Student: A tryptophan stands out in one helix of our target, a RecA-dependent recombination enhancement nuclease from unclassified Caudoviricetes.

The target sequence, possibly a single domain, is: MSIDYSTFAFPKGSPKIKKKVQIKNKTNKLAYKEKKRESILTDNMERCYICGSKKCDIHEIFGGCRRQKSIEHKLVIPVCRHDHSNIRNFENWLHKTAQKKFEETHTREEFIKEFGKSFI

The starting minibinder, 75 residues long, is: NEELLEEIREIIEEFDELPPEDEFESSPKITRFFKEFYELVQEGGIEDEEELRQILKLMRSIMERYRSKREKKRQ

Backbone model:
């Protein structure tokens, strides 16, 4: 007999392997936190990207209306309180570094579409 | 500017020679940060002399902050 059980007269009560729809129940906050904790710019989210200090906050490299796009594309870095207070001094450099990294896997045109202009 | 590139290279060498961190990370991440900047300048990605000088000033500020905190830890 070469007939597989899934094709006829077999009771159909078994084939619904429903993965539980858990996406809405608890993952909105978890997914948001996981997006913020990953970066394409560094593997170490525990140390300040600029000076290496502990106790960091997460900084989105492109802010304002582009903040969610920064999170989406993992263009975030850990920054200590001191450097975060002075982040404006690093912004031009950070914008260029982030664009260079994004463009390793995207075109310049895709970057401009997502972030509004080219910084390079 | 070739002179600014040489200053950047010298700062990178100073960071490479710093002892590994203790409670302050002097450290490979700062050196990588500066090396990535140096490469961007070499590729023509930063041509504005004033921007280059501002970045050099920031690099020096980071070095002084490390040295100051290291001296404080010894006390």
């Amino acid at each position: 007999m070469s007939i597989d059980y899934s094709t006829f007269a077999f009771p159909k009560g078994s084939p619904k392997i429903k993965k539980k729809v858990q996406i809405k129940n608890k993952t909105n906050k978890l997914a948001y936190k996981e997006k913020k904790r990953e970066s394409i710019l560094t593997d170490n989210m525990e140390r300040c990207y600029i000076c290496g200090s502990k106790k960091c906050d997460i900084h989105e490299i492109f802010g304002g209306c582009r903040r969610q796009k920064s999170i989406e594309h993992k263009l975030v870095i850990p920054v200590c309180r001191h450097d975060h207070s002075n982040i404006r001094n690093f912004e031009n450099w950070l914008h260029k570094t982030a664009q260079k990294k994004f463009e390793e896997t995207h075109t310049r045109e895709e970057f401009i579409k997502e972030f509004g202009k080219s910084f390079i | 500017n070739e002179e600014l590139l040489e200053e950047i290279r010298e700062i990178i060498e100073e960071f490479d020679e710093l002892p590994p961190e203790d409670e302050f990370e002097s450290s490979p991440k700062i050196t990588r940060f500066f090396k990535e900047f140096y490469e961007l300048v070499q590729e023509g990605g930063i041509e504005d002399e004033e921007e280059l000088r501002q970045i050099l000033k920031l690099m020096r500020s980071i070095m002084e902050r490390y040295r100051s905190k290291r001296e404080k830890k010894r006390q």

What are we judging by?

Tutor: Every structure and change in binding here comes from a computational model assessing predicted interfaces, with nothing measured. Each step makes substitutions in the parent, the best binder so far. The starting design has no reliable placement on the target.

Student: What does K69->N do in the binder's third helix?

Tutor: The modelled interface is essentially unchanged. Neither lysine nor neutral asparagine gives a settled pose, so the parent stays.

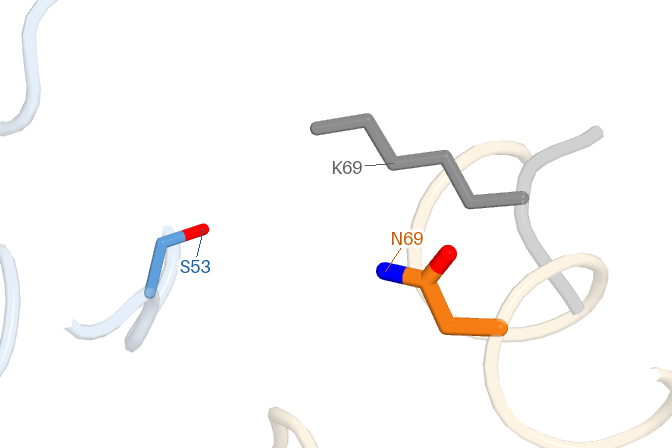
K69->N near target S53, with the old side chain gray, the new one orange and target residues blue. Each close-up shows one of several predicted models, with close polar atoms joined by dashes; the description keeps to bonds found in a majority of the models.

Student: And L40->K/Q54->K/R65->N, across the second and third helices?

Tutor: That is predicted to be damaging. Two lysines arrive and an arginine leaves, but there are no dependable contacts to explain the decline.

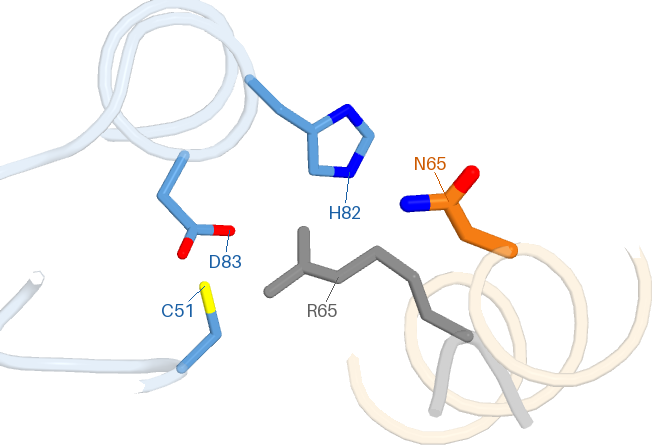
R65->N with target C51, H82 and D83.

Student: What about R65->F alone?

Tutor: The binder is less likely to bind, by the model. The pose remains uncertain, but this isolated substitution suggests that a long, positive side chain suits the position better than an aromatic ring.

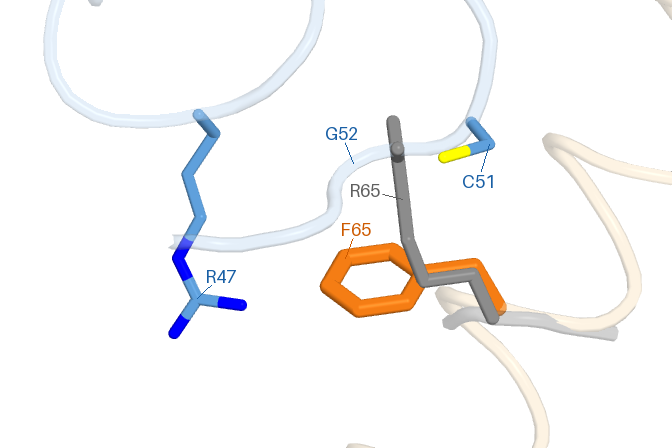
R65->F with target R47, C51 and G52, the old binder overlaid on the new pose.

Student: How does E25->Y/F33->Y/K69->E fare?

Tutor: The modelled interface deteriorates. A loop and the second helix each gain a tyrosine, and a charge reverses in the third. Without a trustworthy pose, the cause is unclear.

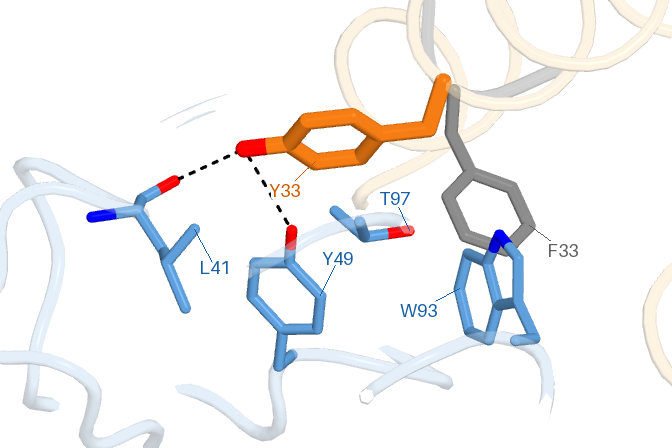
F33->Y with target L41, Y49, W93 and T97, the old binder overlaid on the new pose.

Student: Take E23->M/F24->Y/F33->L, in that same loop and the second helix.

Tutor: It is predicted to be tolerated, without gain. The binder still has no definite position, so this says little about what these sites need.

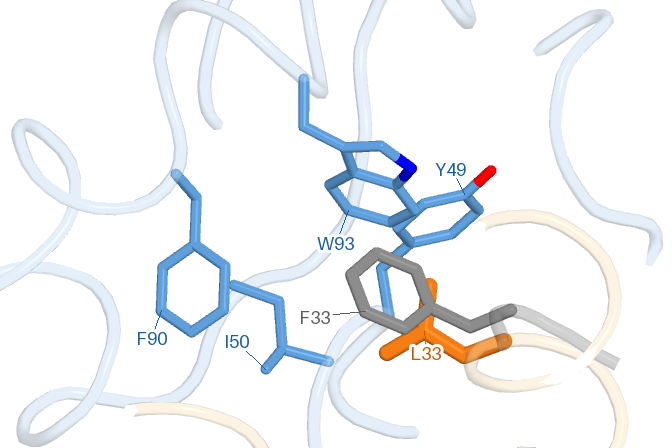
F33->L with target Y49, I50, F90 and W93.

Student: What happens with K29->E/E43->Q/R65->Y?

Tutor: Predicted binding weakens. Two charges change in the second helix and R65 again becomes aromatic, but no reliable contacts distinguish their effects.

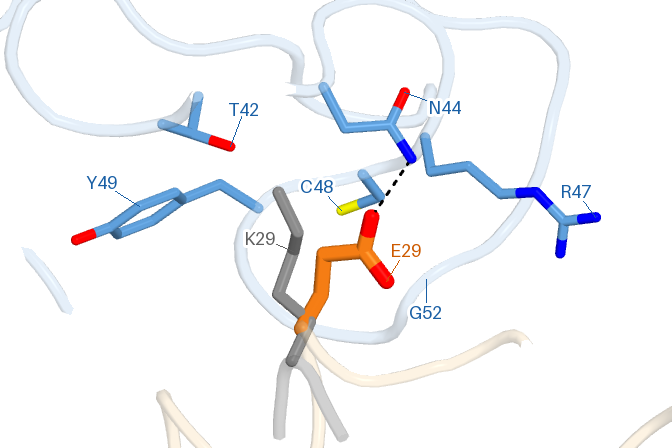
K29->E with target R47, Y49, G52 and their neighbours.

Student: And I30->Y/L58->Q/R65->T?

Tutor: This set is predicted to be damaging. It swaps two aliphatic helix residues for more polar ones and shortens position 65, with the placement still unresolved.

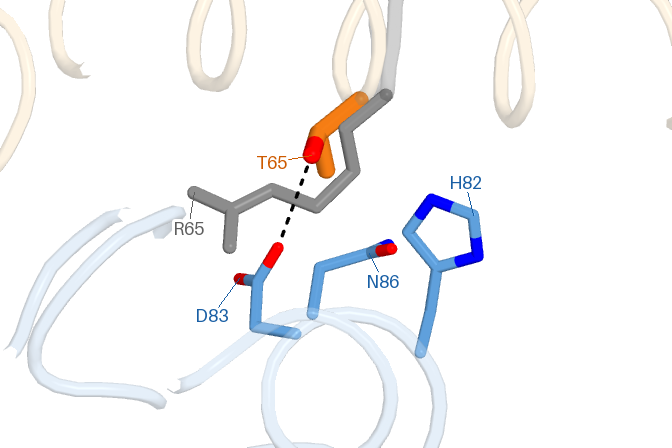
R65->T with target H82, D83 and N86, the old binder overlaid on the new pose.

Student: Does G45->S, in the loop between the second and third helices, matter?

Tutor: The prediction hardly moves. Serine restricts the backbone more than glycine, but no settled pose emerges.

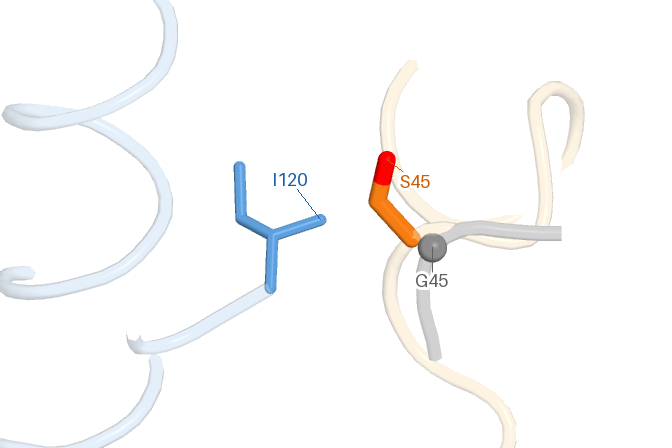
G45->S near target I120.

Student: How about its neighbour, I46->Q?

Tutor: That is predicted to be tolerated, and no better. Making this loop residue polar leaves the docking uncertain.

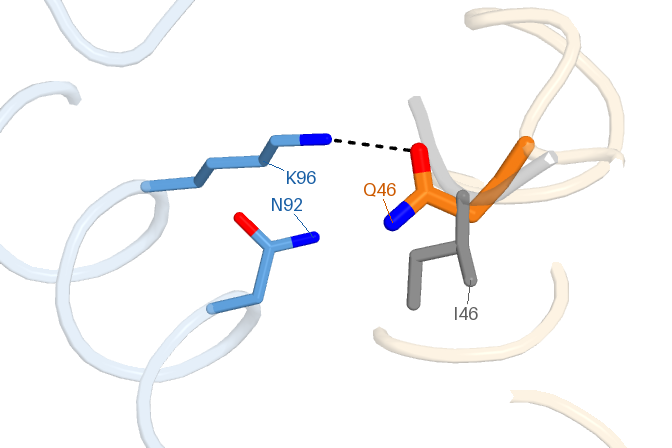
I46->Q with target N92 and K96.

Student: What comes of E23->K/E51->D/R65->H?

Tutor: The modelled interface deteriorates, with no firm contacts to interpret. Every replacement of R65 so far accompanies a decline, hinting that arginine is useful, though only the phenylalanine variant isolates it. The parent remains the starting design.

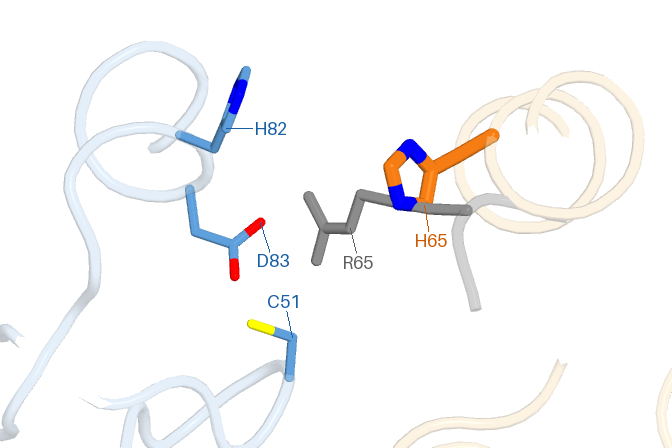
R65->H with target C51, H82 and D83.

Student: What about K29->V/E36->S/L40->Y, all in the second helix?

Tutor: The binder is far more likely to bind, by the model, and becomes the new parent. A definite pose appears. V29 rests against Y49 and G52 in a target loop, Y40 lies against W93 and K96 in a target helix, and S36 just grazes W93.

Plausibly, compact valine suits the loop's ring and exposed backbone, serine leaves room for the tryptophan, and tyrosine supplies a broad packing surface. They arrive together, so none takes sole credit.

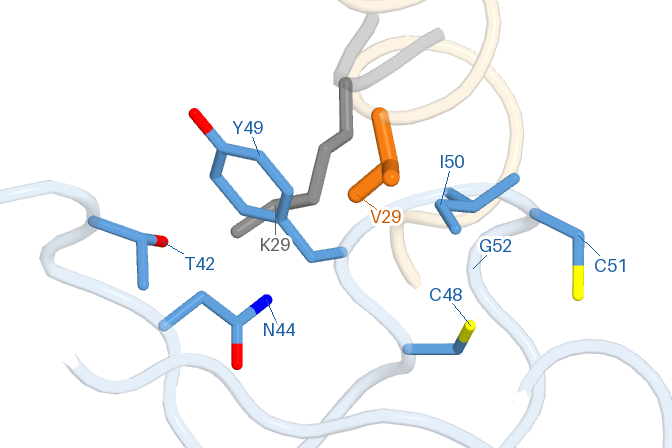
K29->V with target Y49, I50, C51, G52 and nearby residues.

Student: From that parent, what does F24->S/I30->V/Y40->E do?

Tutor: It is predicted to be tolerated, about level with the parent, which stays. S24 hydrogen-bonds to target R47, as F24 does through its backbone, and V30 keeps the packing on target C51. E40 retains target W93 and trades packing on K96 for a salt bridge with K100.

Elsewhere, binder F33 and F37 lose packing on target F90 and W93 respectively, while binder E51 and I46 pick it up. The gains and losses may cancel.

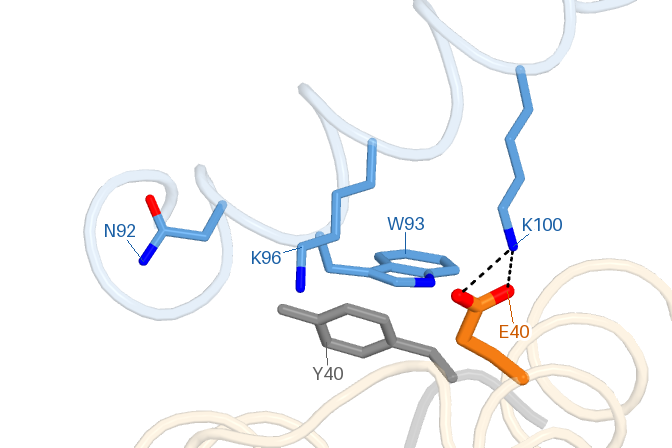
Y40->E with target N92, W93, K96 and K100.

Student: And E25->S/R32->F/S36->D?

Tutor: The modelled interface deteriorates sharply, and the defined pose is lost. In the parent, E25 only brushes target R47, but R32 packs against target Y49 and hydrogen-bonds to its backbone, a bond phenylalanine's side chain cannot make. Aspartate at 36 also brings charge to the position beside target W93. Either could contribute.

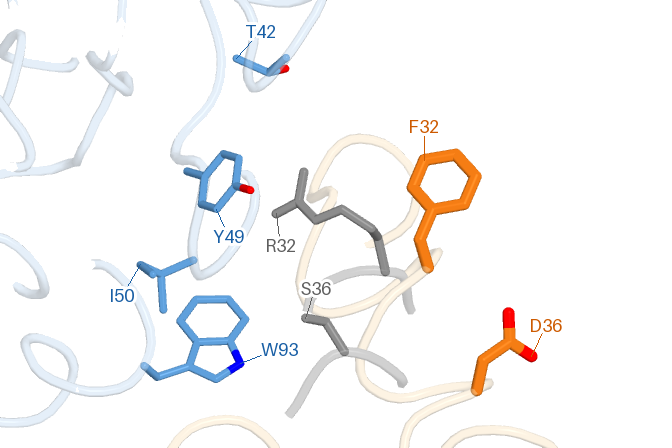
R32->F and S36->D with target T42, Y49, I50 and W93.

Student: How does I30->L/F37->Y/Y40->W turn out?

Tutor: It is predicted to be damaging. L30 and Y37 keep their contacts with target C51 and W93 respectively, but W40 leaves W93 and lies against target K96 and K100. The pose shifts, and binder R32 loses its hydrogen bond to the Y49 backbone. Perhaps the larger rings crowd the target helix. The parent stays.

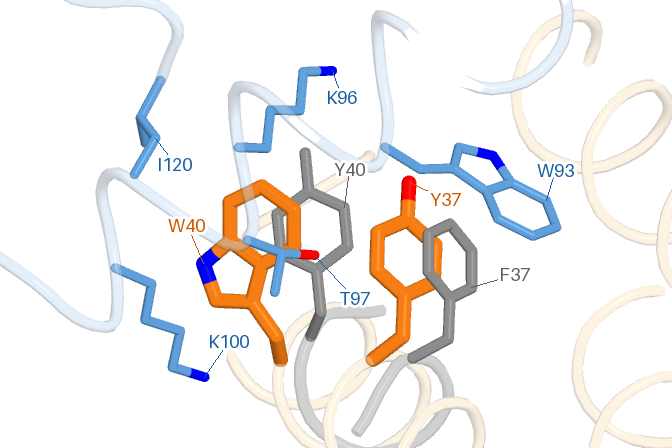
Y40->W and F37->Y with target W93, K96, T97, K100 and I120, the old binder overlaid on the new pose.

Student: What about G45->M/E51->K/I62->V?

Tutor: This binder is less likely to bind, by the model, and is dropped. Where glycine scarcely reaches target K96, M45 makes a backbone hydrogen bond to it and packs on K96 and I120. V62 keeps target I50 and C51, while binder S36 and Y40 gain contacts with target W93 and T97 respectively.

However, K51 loses the glutamate's hydrogen bond to target N92. That loss, or the reversed charge, may outweigh the added contacts, though neither is isolated.

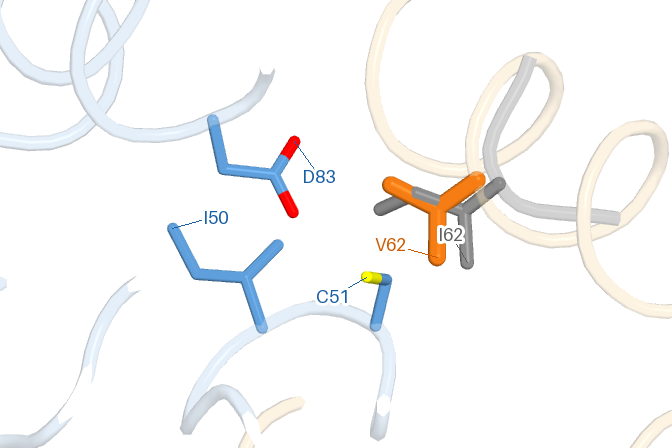
I62->V with target I50, C51 and D83.

Student: And F37->M by itself, in the second helix?

Tutor: The modelled interface improves greatly, making this the parent. Both side chains pack on target W93, but flexible methionine may fit around the indole better than a rigid ring does.

Binder S36 now packs on W93 too, and Q54 gains packing and a hydrogen bond with target N89. Meanwhile, binder F33, Y40 and L58 lose packing on target F90, K96 and N89 respectively. The benefit seems to lie in fit more than in extra contacts.

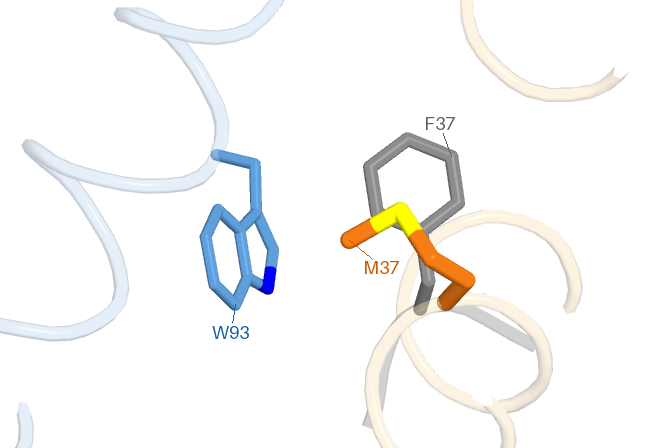
F37->M with target W93.

Student: What does F24->S/E25->D/I62->V do to this parent?

Tutor: It is predicted to be advantageous and is carried forward. S24 preserves the backbone hydrogen bond to target R47, D25 gives up a faint contact with that arginine, and V62 keeps target C51 but leaves I50.

Elsewhere, binder S36 gains a hydrogen bond to target W93, and Y40 gains packing on N92 and K96. Binder E51 loses packing on N92, and K69 its hydrogen bond to target S53. Shorter side chains may let the helices settle differently, but no single substitution explains the gain.

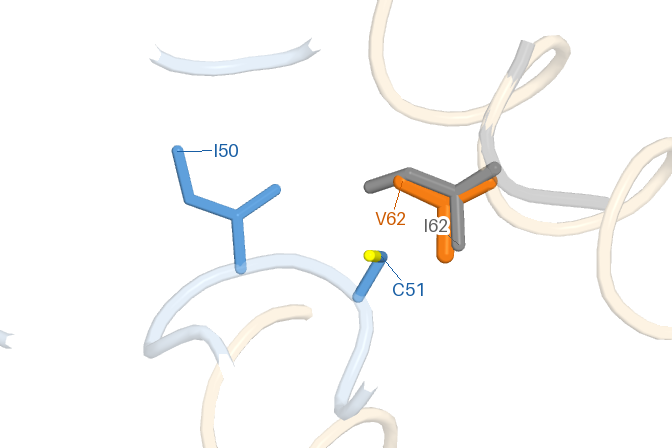
I62->V with target I50 and C51.

Student: Which design is best overall?

Tutor: This one, carrying F24->S/E25->D/K29->V/E36->S/F37->M/L40->Y/I62->V. Its interface is confidently predicted, and it is far more likely to bind than the start, by the model.

Its sequence is: NEELLEEIREIIEEFDELPPEDESDSSPVITRFFKSMYEYVQEGGIEDEEELRQILKLMRSVMERYRSKREKKRQ

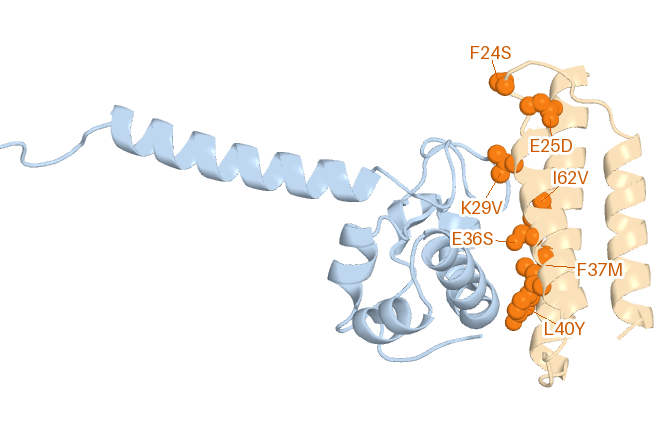
The final complex, with the target pale blue, the binder pale orange and the side chains that differ from the start as orange spheres.

Student: So what does this target want from a binder?

Tutor: The predictions favor surrounding target W93 with flexible, hydrophobic M37, small, hydrogen-bonding S36 and aromatic F33 and Y40. On the target loop from Y49 to G52, they favor compact binder residues, S26, V29, I30 and V62, with R32 bonding to the backbone. Binder I55 and L58 give hydrophobic cover to target F90, with Q54 alongside.

Polar partners complete the modelled interface: binder R65 and E43 form salt bridges with target D83 and K100 respectively, E51 hydrogen-bonds to target N92, and the S24 backbone to target R47.

The predictions argue against replacing R65 or keeping phenylalanine at 37. More tentatively, since these come in groups, they discourage losing R32, an acid at 36, tryptophan at 40 and lysine at 51.